# Fitting a helical minibinder to a greasy patch ringed with charge

A protein surface that mixes oily side chains with charged ones poses an awkward problem: a binder has to cover the oil without stranding the charges. The target here, an outer membrane protein chaperone from an unclassified betaproteobacterium, offered such a surface to a 68-residue minibinder.

Target sequence: MLKQKLLVLAASAALVSLPAAGQSTPPRQPKIGFVNTQRILSQSAPAVQAQKRLEAEFQKRDQELARIADELKRMQADLDKNAVTMGETQRRNKEREFGELNRDFQRKQREFREDLNQRKNEELKQVIDHADRIVRQIAEQEKFDIIFQEMPAYVSPRIDITDKVIKALEGKSSAK

Starting binder: SHSHFEKIFNELILEDLQAGLKAHLAYVEAFKANGGAGDEQILAVFKKIEDNFREAIAITKEKLKPFE

Predicted starting complex, target first:
Amino acid sequence: MLKQKLLVLAASAALVSLPAAGQSTPPRQPKIGFVNTQRILSQSAPAVQAQKRLEAEFQKRDQELARIADELKRMQADLDKNAVTMGETQRRNKEREFGELNRDFQRKQREFREDLNQRKNEELKQVIDHADRIVRQIAEQEKFDIIFQEMPAYVSPRIDITDKVIKALEGKSSAK
Amino acid sequence: SHSHFEKIFNELILEDLQAGLKAHLAYVEAFKANGGAGDEQILAVFKKIEDNFREAIAITKEKLKPFE
Repeated sequence: MLKQKLLVLAASAALVSLPAAGQSTPPRQPKIGFVNTQRILSQSAPAVQAQKRLEAEFQKRDQELARIADELKRMQADLDKNAVTMGETQRRNKEREFGELNRDFQRKQREFREDLNQRKNEELKQVIDHADRIVRQIAEQEKFDIIFQEMPAYVSPRIDITDKVIKALEGKSSAK
Repeated sequence: SHSHFEKIFNELILEDLQAGLKAHLAYVEAFKANGGAGDEQILAVFKKIEDNFREAIAITKEKLKPFE
């Protein structure tokens, strides 16, 4: 009675340690993968689409900056062409007007760059978060033990899954 | 043909990559200083990551050539 209960406990422990207790089979070779994050951020369909969304979002501001740049170019050319024949007061007023517009242009360029950087970081974070979910899905489906992401082990081309992740991020496969 | 957006976007990507490479190299130096200098397999992987950053930097610099 007591020995049968001990055998049941031992059988339960043996079931836990029975991964055929390492001694009955050779150690399983770990399945290792690698993902090149820089390629995902530059070449994946979501990353390309994120860039296109950002370009559309900033298009109006980009056009306004181009317009102001053209006006500054026109004002400089007028000063260069006509400075010798201008009165001192007229020349000084045109130079001040140019300086004011140029400072406004420089401010708008800095704001554009800062806003674009913030929006870029937001969009790329979403791409990485999506890629992380796909990497986990691939690991479960293909029984990877470890997938490295820029934090390295040596990576043979046979275990590099970057192209597979990029394709999965496109959704439906390409025409094959 | 090339927009100011394309110029600024790729400049920002390049800055991120260069900062990432700098951070990676600093991490590798700290790893070596903390007893990792003899770990040849790990150091080889750190070199591969460096090469990936440098490849991405080169590609991004090519995208910026039209704006020079």

The binder's first helix lay across the target's Leu54, Phe112 and Leu116, between acidic Glu55 and Asp62 and basic Arg113 and Lys120. A script made edits to the template, the best design so far. All structures and outcomes here were computed predictions, not laboratory measurements. Edited residues always belong to the binder, and the partners they touch to the target.

## The face of the first helix

The first design put tyrosine in place of Ser3, which grazed the target's Glu55 and Asp62, and threonine in place of Ile8, which rested on Phe112, Arg113 and Leu116. Predicted affinity increased, and this became the template. The binder shifted: Tyr3 made a backbone hydrogen bond to Asp62, Thr8 kept its predecessor's partners, and the binder's His4 reached Ala66. Better seating of the helix tip may have helped, though neither edit was tested alone.

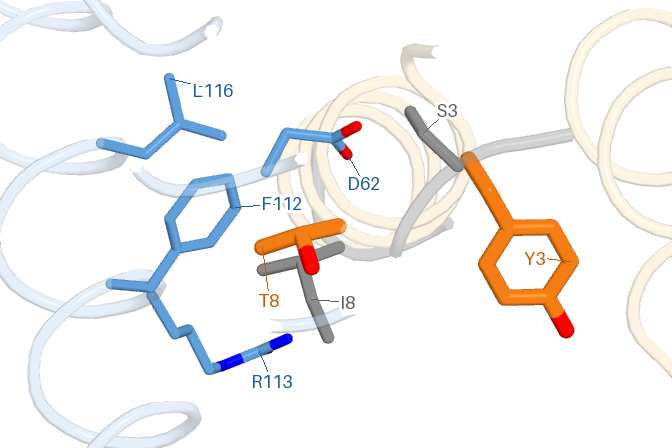
Tyr3 and Thr8 near the target's Asp62, Phe112, Arg113 and Leu116, with old side chains gray, new ones orange and target residues blue. These views use one predicted model apiece and draw its polar contacts as dashes; the text goes by what most predictions agree on, which may be fewer bonds.

Next came glutamate in place of Leu12, which packed against Arg113, Leu116, Asn117 and Lys120, and alanine in place of Val45, which touched Phe148. The pair was predicted to diminish binding sharply. Glu12 formed a salt bridge with Arg113 but left Leu116, the binder's Glu15 lost its own bridge, and Ala45 left Phe148. Trading hydrophobic packing for a replacement ion pair was probably a poor exchange.

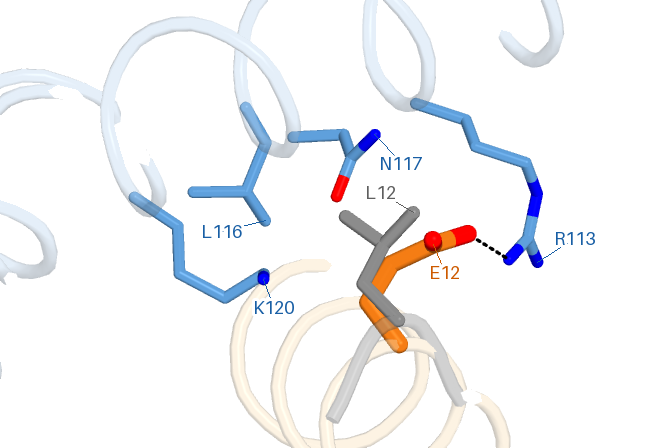
Glutamate in place of Leu12, beside the target's Arg113, Leu116, Asn117 and Lys120.

Phe5 lay against the target's Gln51, Leu54, Glu55 and Leu116. Valine in place of this ring came with serine in place of Asn34, which had no steady partner, and valine in place of Ile49, which touched Phe34. Predicted affinity was far lower. Val5 found other neighbors but missed Gln51 and Leu54, Val49 moved to Met151, and backbone bonds to Asp62 disappeared. A short side chain may have been unable to hold the helix in position.

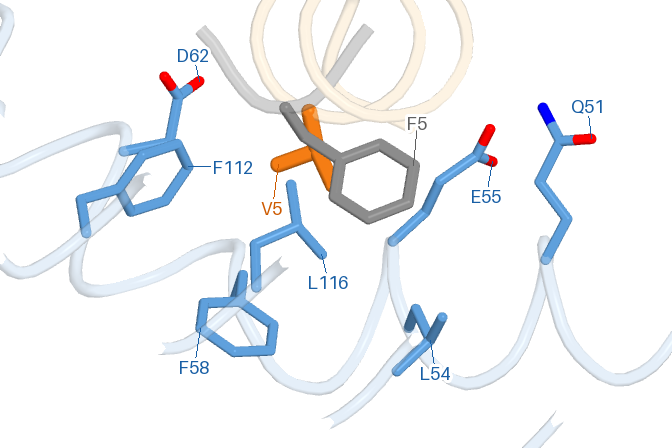
Valine in place of Phe5, among the target's Gln51, Leu54, Glu55, Phe58 and Leu116.

## The periphery and the second helix

Lysine in place of Tyr27 and tyrosine in place of Lys48 changed two residues that lacked steady target contacts. Predicted affinity decreased. Neither newcomer found a partner, so the contacts left the loss unexplained.

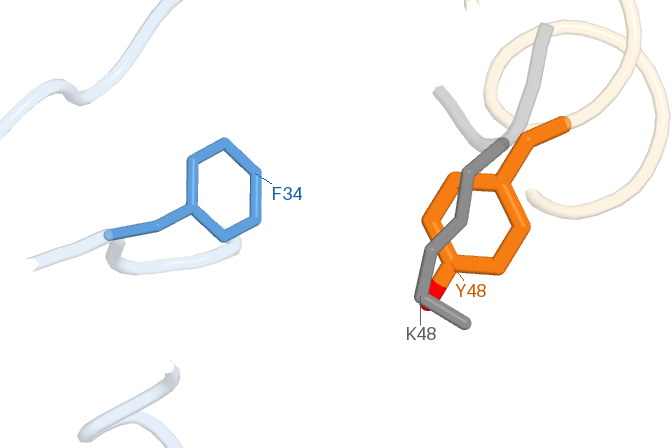
Tyrosine in place of Lys48, near the target's Phe34.

At the binder's tip, aspartate in place of Ser1, which brushed Asp62 and Gln63, accompanied methionine in place of Tyr3, whose backbone bonded to Asp62. This was predicted to be damaging. The pose shifted and Met3 lost the bond, while Asp1 brought a negative charge near Asp62; either could have mattered.

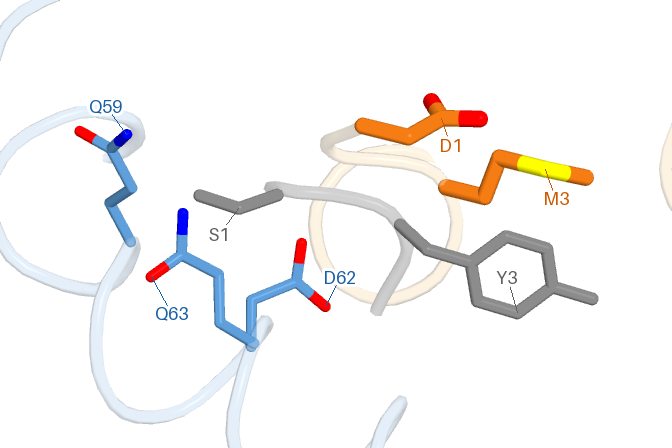
Asp1 and Met3 near the target's Gln59, Asp62 and Gln63.

Another design had phenylalanine in place of Glu15, a salt-bridge partner of Arg113, tryptophan in place of the noncontacting Phe31, and valine in place of Phe53, which packed on Gln38 and Glu150. Predicted affinity fell. None of the new residues touched the target steadily, so the lost ion pair and ring packing were both plausible causes.

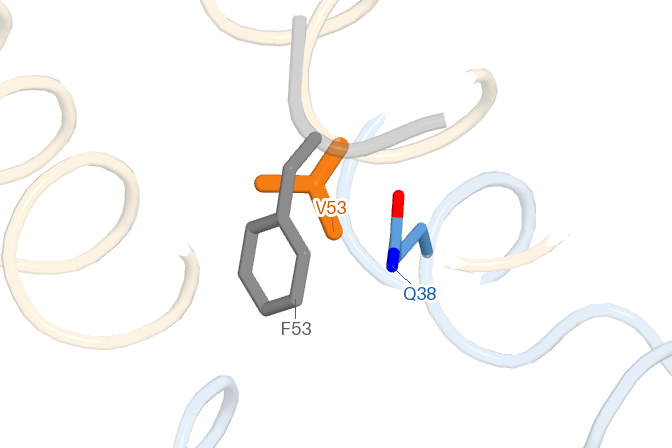
Valine in place of Phe53, near the target's Gln38.

Asparagine in place of Phe53 was then combined with aspartate in place of Ala30 and glutamate in place of Lys48, two positions without steady partners. The set was predicted to diminish binding greatly. Asn53 only skimmed Gln38, and the new acids made no steady contacts. Lost packing may have contributed, as may a disturbance of the binder's own fold.

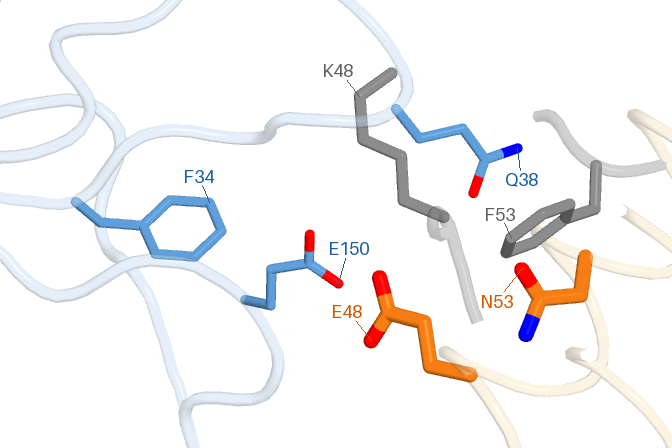
Asn53 and Glu48 near the target's Phe34, Gln38 and Glu150.

## Contacts along both helices

Isoleucine in place of Phe5 and leucine in place of Phe53 altered the rings that touched Leu54 and Glu150, respectively, alongside isoleucine in place of the noncontacting Ala30. Predicted affinity dropped steeply. Ile5 lost Gln51, Leu54 and Leu116, Leu53 kept only Gln38, and the binder's His4 let go of Asp62, Leu65 and Ala66. Hydrophobicity alone apparently could not replace the reach of the rings.

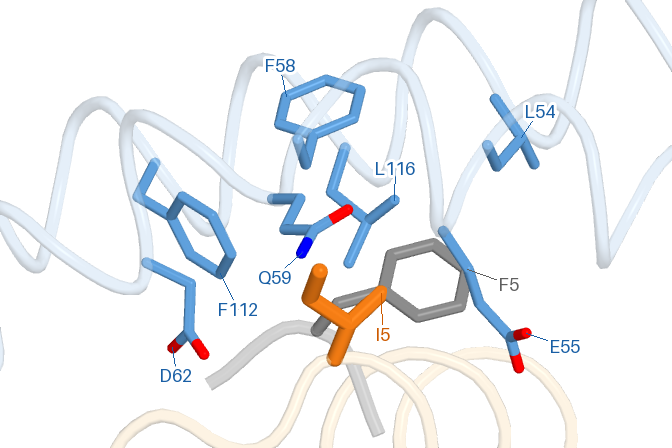
Isoleucine in place of Phe5, among the target's Leu54, Glu55, Phe58 and Asp62.

Asparagine in place of Ser1, on the fringe of Asp62 and Gln63, was paired with tryptophan in place of Phe31, which had no steady partner. Predicted affinity was lower. The pose moved, but Asn1 still grazed Asp62 and Trp31 stayed unengaged, offering no clear explanation.

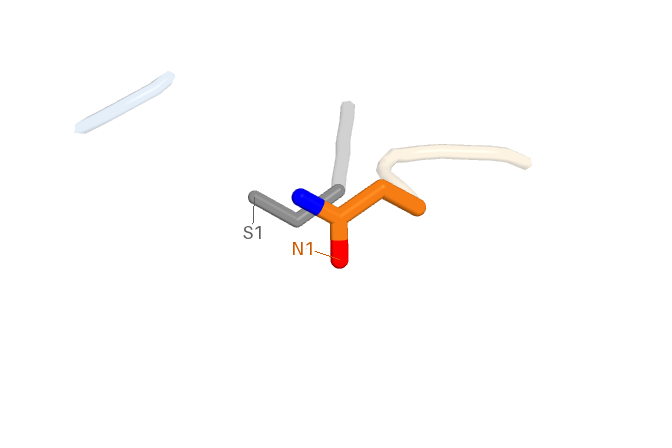
Asparagine in place of Ser1, with no target residue close enough to draw.

Glutamate in place of Leu12, the neighbor of Leu116, returned with tyrosine in place of Asp16, which paired with Lys120, and glutamine in place of the noncontacting Glu29. The combination was predicted to be severely damaging. No reliable pose emerged, so new contacts could not be read. Removing a hydrophobic anchor and a salt bridge together was a plausible cause.

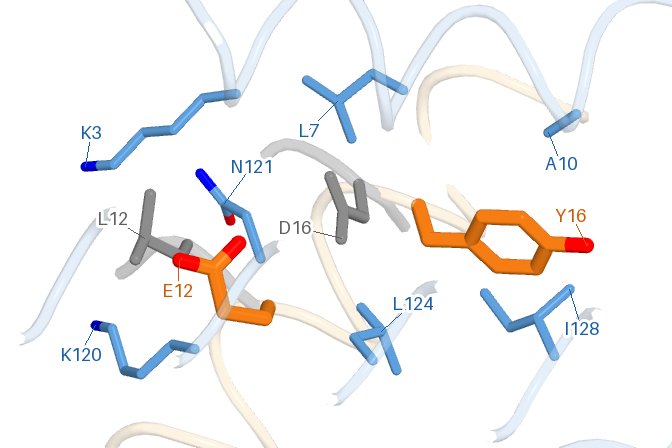
Glu12 and Tyr16, with target residues including Lys120, Asn121 and Leu124.

Serine in place of Leu12 and leucine in place of Phe53 changed the residues resting on Leu116 and Glu150, respectively. Predicted affinity was much lower. Ser12 hydrogen-bonded to Asn117 and Lys120 but lost Leu116 and Arg113, Leu53 made no steady contact, and the binder's Glu15 lost its bridge. As with glutamate, polar bonds at position 12 seemed inadequate compensation for lost packing.

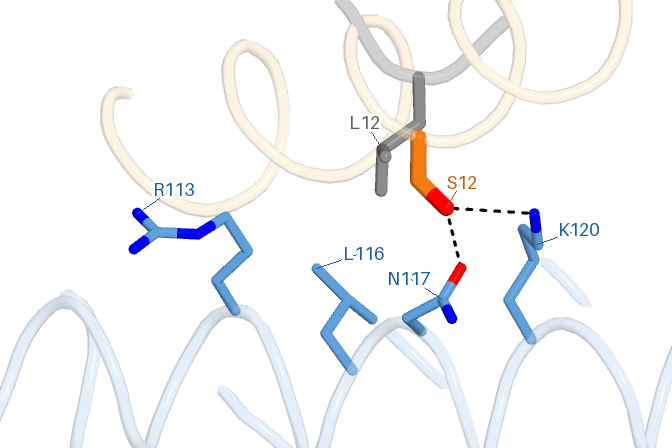
Serine in place of Leu12, beside the target's Arg113, Leu116, Asn117 and Lys120.

## The amino terminus and the target's acidic edge

Glycine in place of His2, which barely reached Asp62, came with aspartate in place of Glu15, Arg113's partner, and valine in place of Ile42, which touched Phe148. These edits were predicted to be tolerated, with affinity about unchanged, and the template stayed. Asp15 kept the salt bridge, suggesting that either acid could serve, while Val42 lost Phe148 at no evident cost.

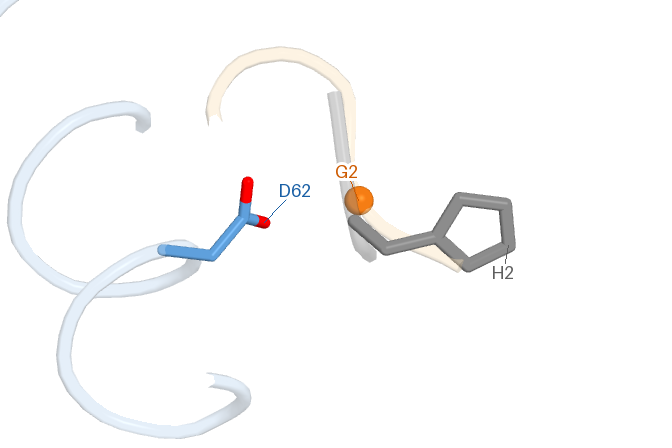
Glycine in place of His2, near the target's Asp62.

His4 packed on the target's Leu65, Ala66 and Phe112 and made a backbone bond to Asp62. Tyrosine in place of His4 arrived with lysine in place of the loosely engaged His2 and lysine in place of the noncontacting Ala33. The trio was predicted to boost binding and became the template. Tyr4 kept the old contacts and added packing on Asp62 and Phe105. Lys2 lay against Glu55, and both its backbone and the binder's Ser1 hydrogen-bonded to Asp62. The larger ring and a positive charge near acids both made chemical sense, but their contributions could not be separated.

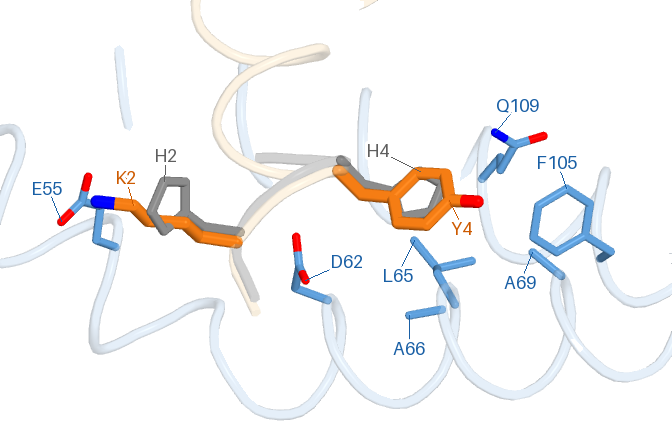
Tyr4 and Lys2 near the target's Glu55, Asp62, Leu65, Ala66 and Phe105.

Asparagine in place of Ser1 and arginine in place of Lys2 then altered those two partners of Asp62, together with aspartate in place of Glu15, opposite Arg113. Predicted affinity decreased. Arg2 gained a salt bridge to Glu55 and Asp15 kept its own, but positions 1 and 2 lost their bonds to Asp62, and the second helix lost contacts with the target's Ile32 and Phe148. Those losses probably outweighed the new bridge.

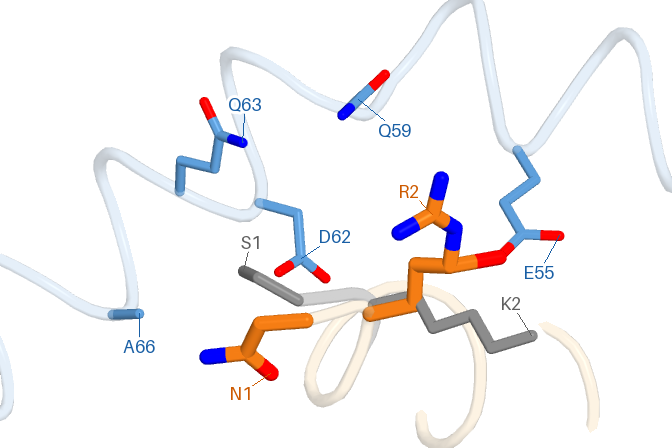
Asn1 and Arg2 near the target's Glu55, Asp62 and Gln63.

## The aromatic residues of the first helix

Tryptophan in place of Phe9, which touched Gln51, Leu116 and Lys120, was joined by glutamate in place of Gln41, which touched Ile32. This was predicted to diminish binding. Trp9 additionally reached Leu54, but the pose shifted, Glu41 left Ile32, and the binder's Ile42 and Val45 left Phe148. Either the bulkier ring or the new charge could have unseated the second helix.

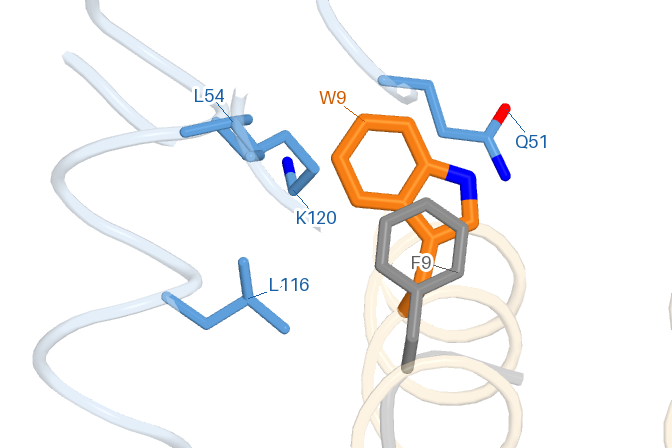
Tryptophan in place of Phe9, among the target's Gln51, Leu54, Leu116 and Lys120.

Leucine in place of Phe5, the neighbor of Gln51 and Leu54, came with aspartate in place of Glu15, at Arg113, and isoleucine in place of Leu17, at Gln38. Predicted affinity was far lower. Asp15 held its bridge, but Ile17 lost Gln38 and the binder's Lys2 lost its bond to Asp62. Like valine and isoleucine, Leu5 missed Gln51 and Leu54, again suggesting that the ring's reach mattered.

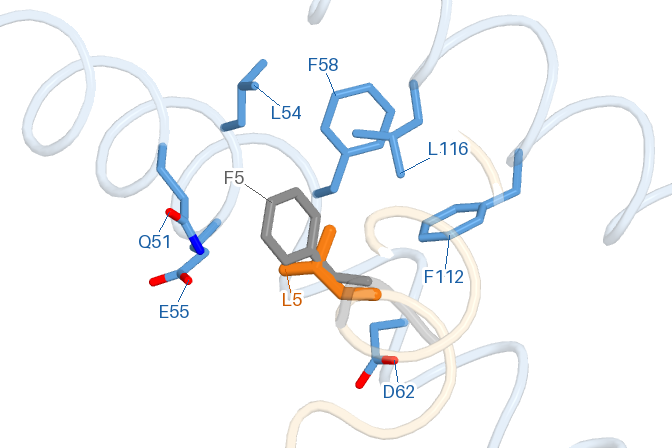
Leucine in place of Phe5, among the target's Gln51, Leu54, Glu55, Phe112 and Leu116.

## What the target wants

The best design carried Lys2, Tyr3, Tyr4, Thr8 and Lys33. Its modelled interface was confident, and its predicted affinity was far higher than the starting binder's.

Final binder: SKYYFEKTFNELILEDLQAGLKAHLAYVEAFKKNGGAGDEQILAVFKKIEDNFREAIAITKEKLKPFE

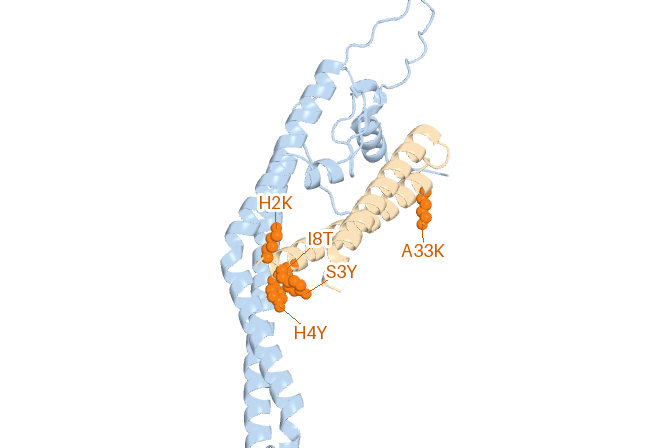
The final complex, with the target pale blue, the binder pale orange and side chains changed from the start as orange spheres.

Because edits always came in groups, preferences at single positions remained inferences. The predictions favored a binder tip that hydrogen-bonded to the target's Asp62, with Tyr4 reaching Leu65 and Phe105. They favored phenylalanine at binder positions 5 and 9 and leucine at 12, all covering the target's Leu116, flanked by acids at 11, 15 and 16 facing Arg113 and Lys120. On the second helix, they favored hydrophobic contact with the target's Phe34 and Phe148, and a ring at 53 against Glu150.

The changes to avoid, by these predictions, were aliphatic replacements for Phe5, polar residues at 12, smaller side chains at 53, and new salt bridges bought at the expense of existing packing.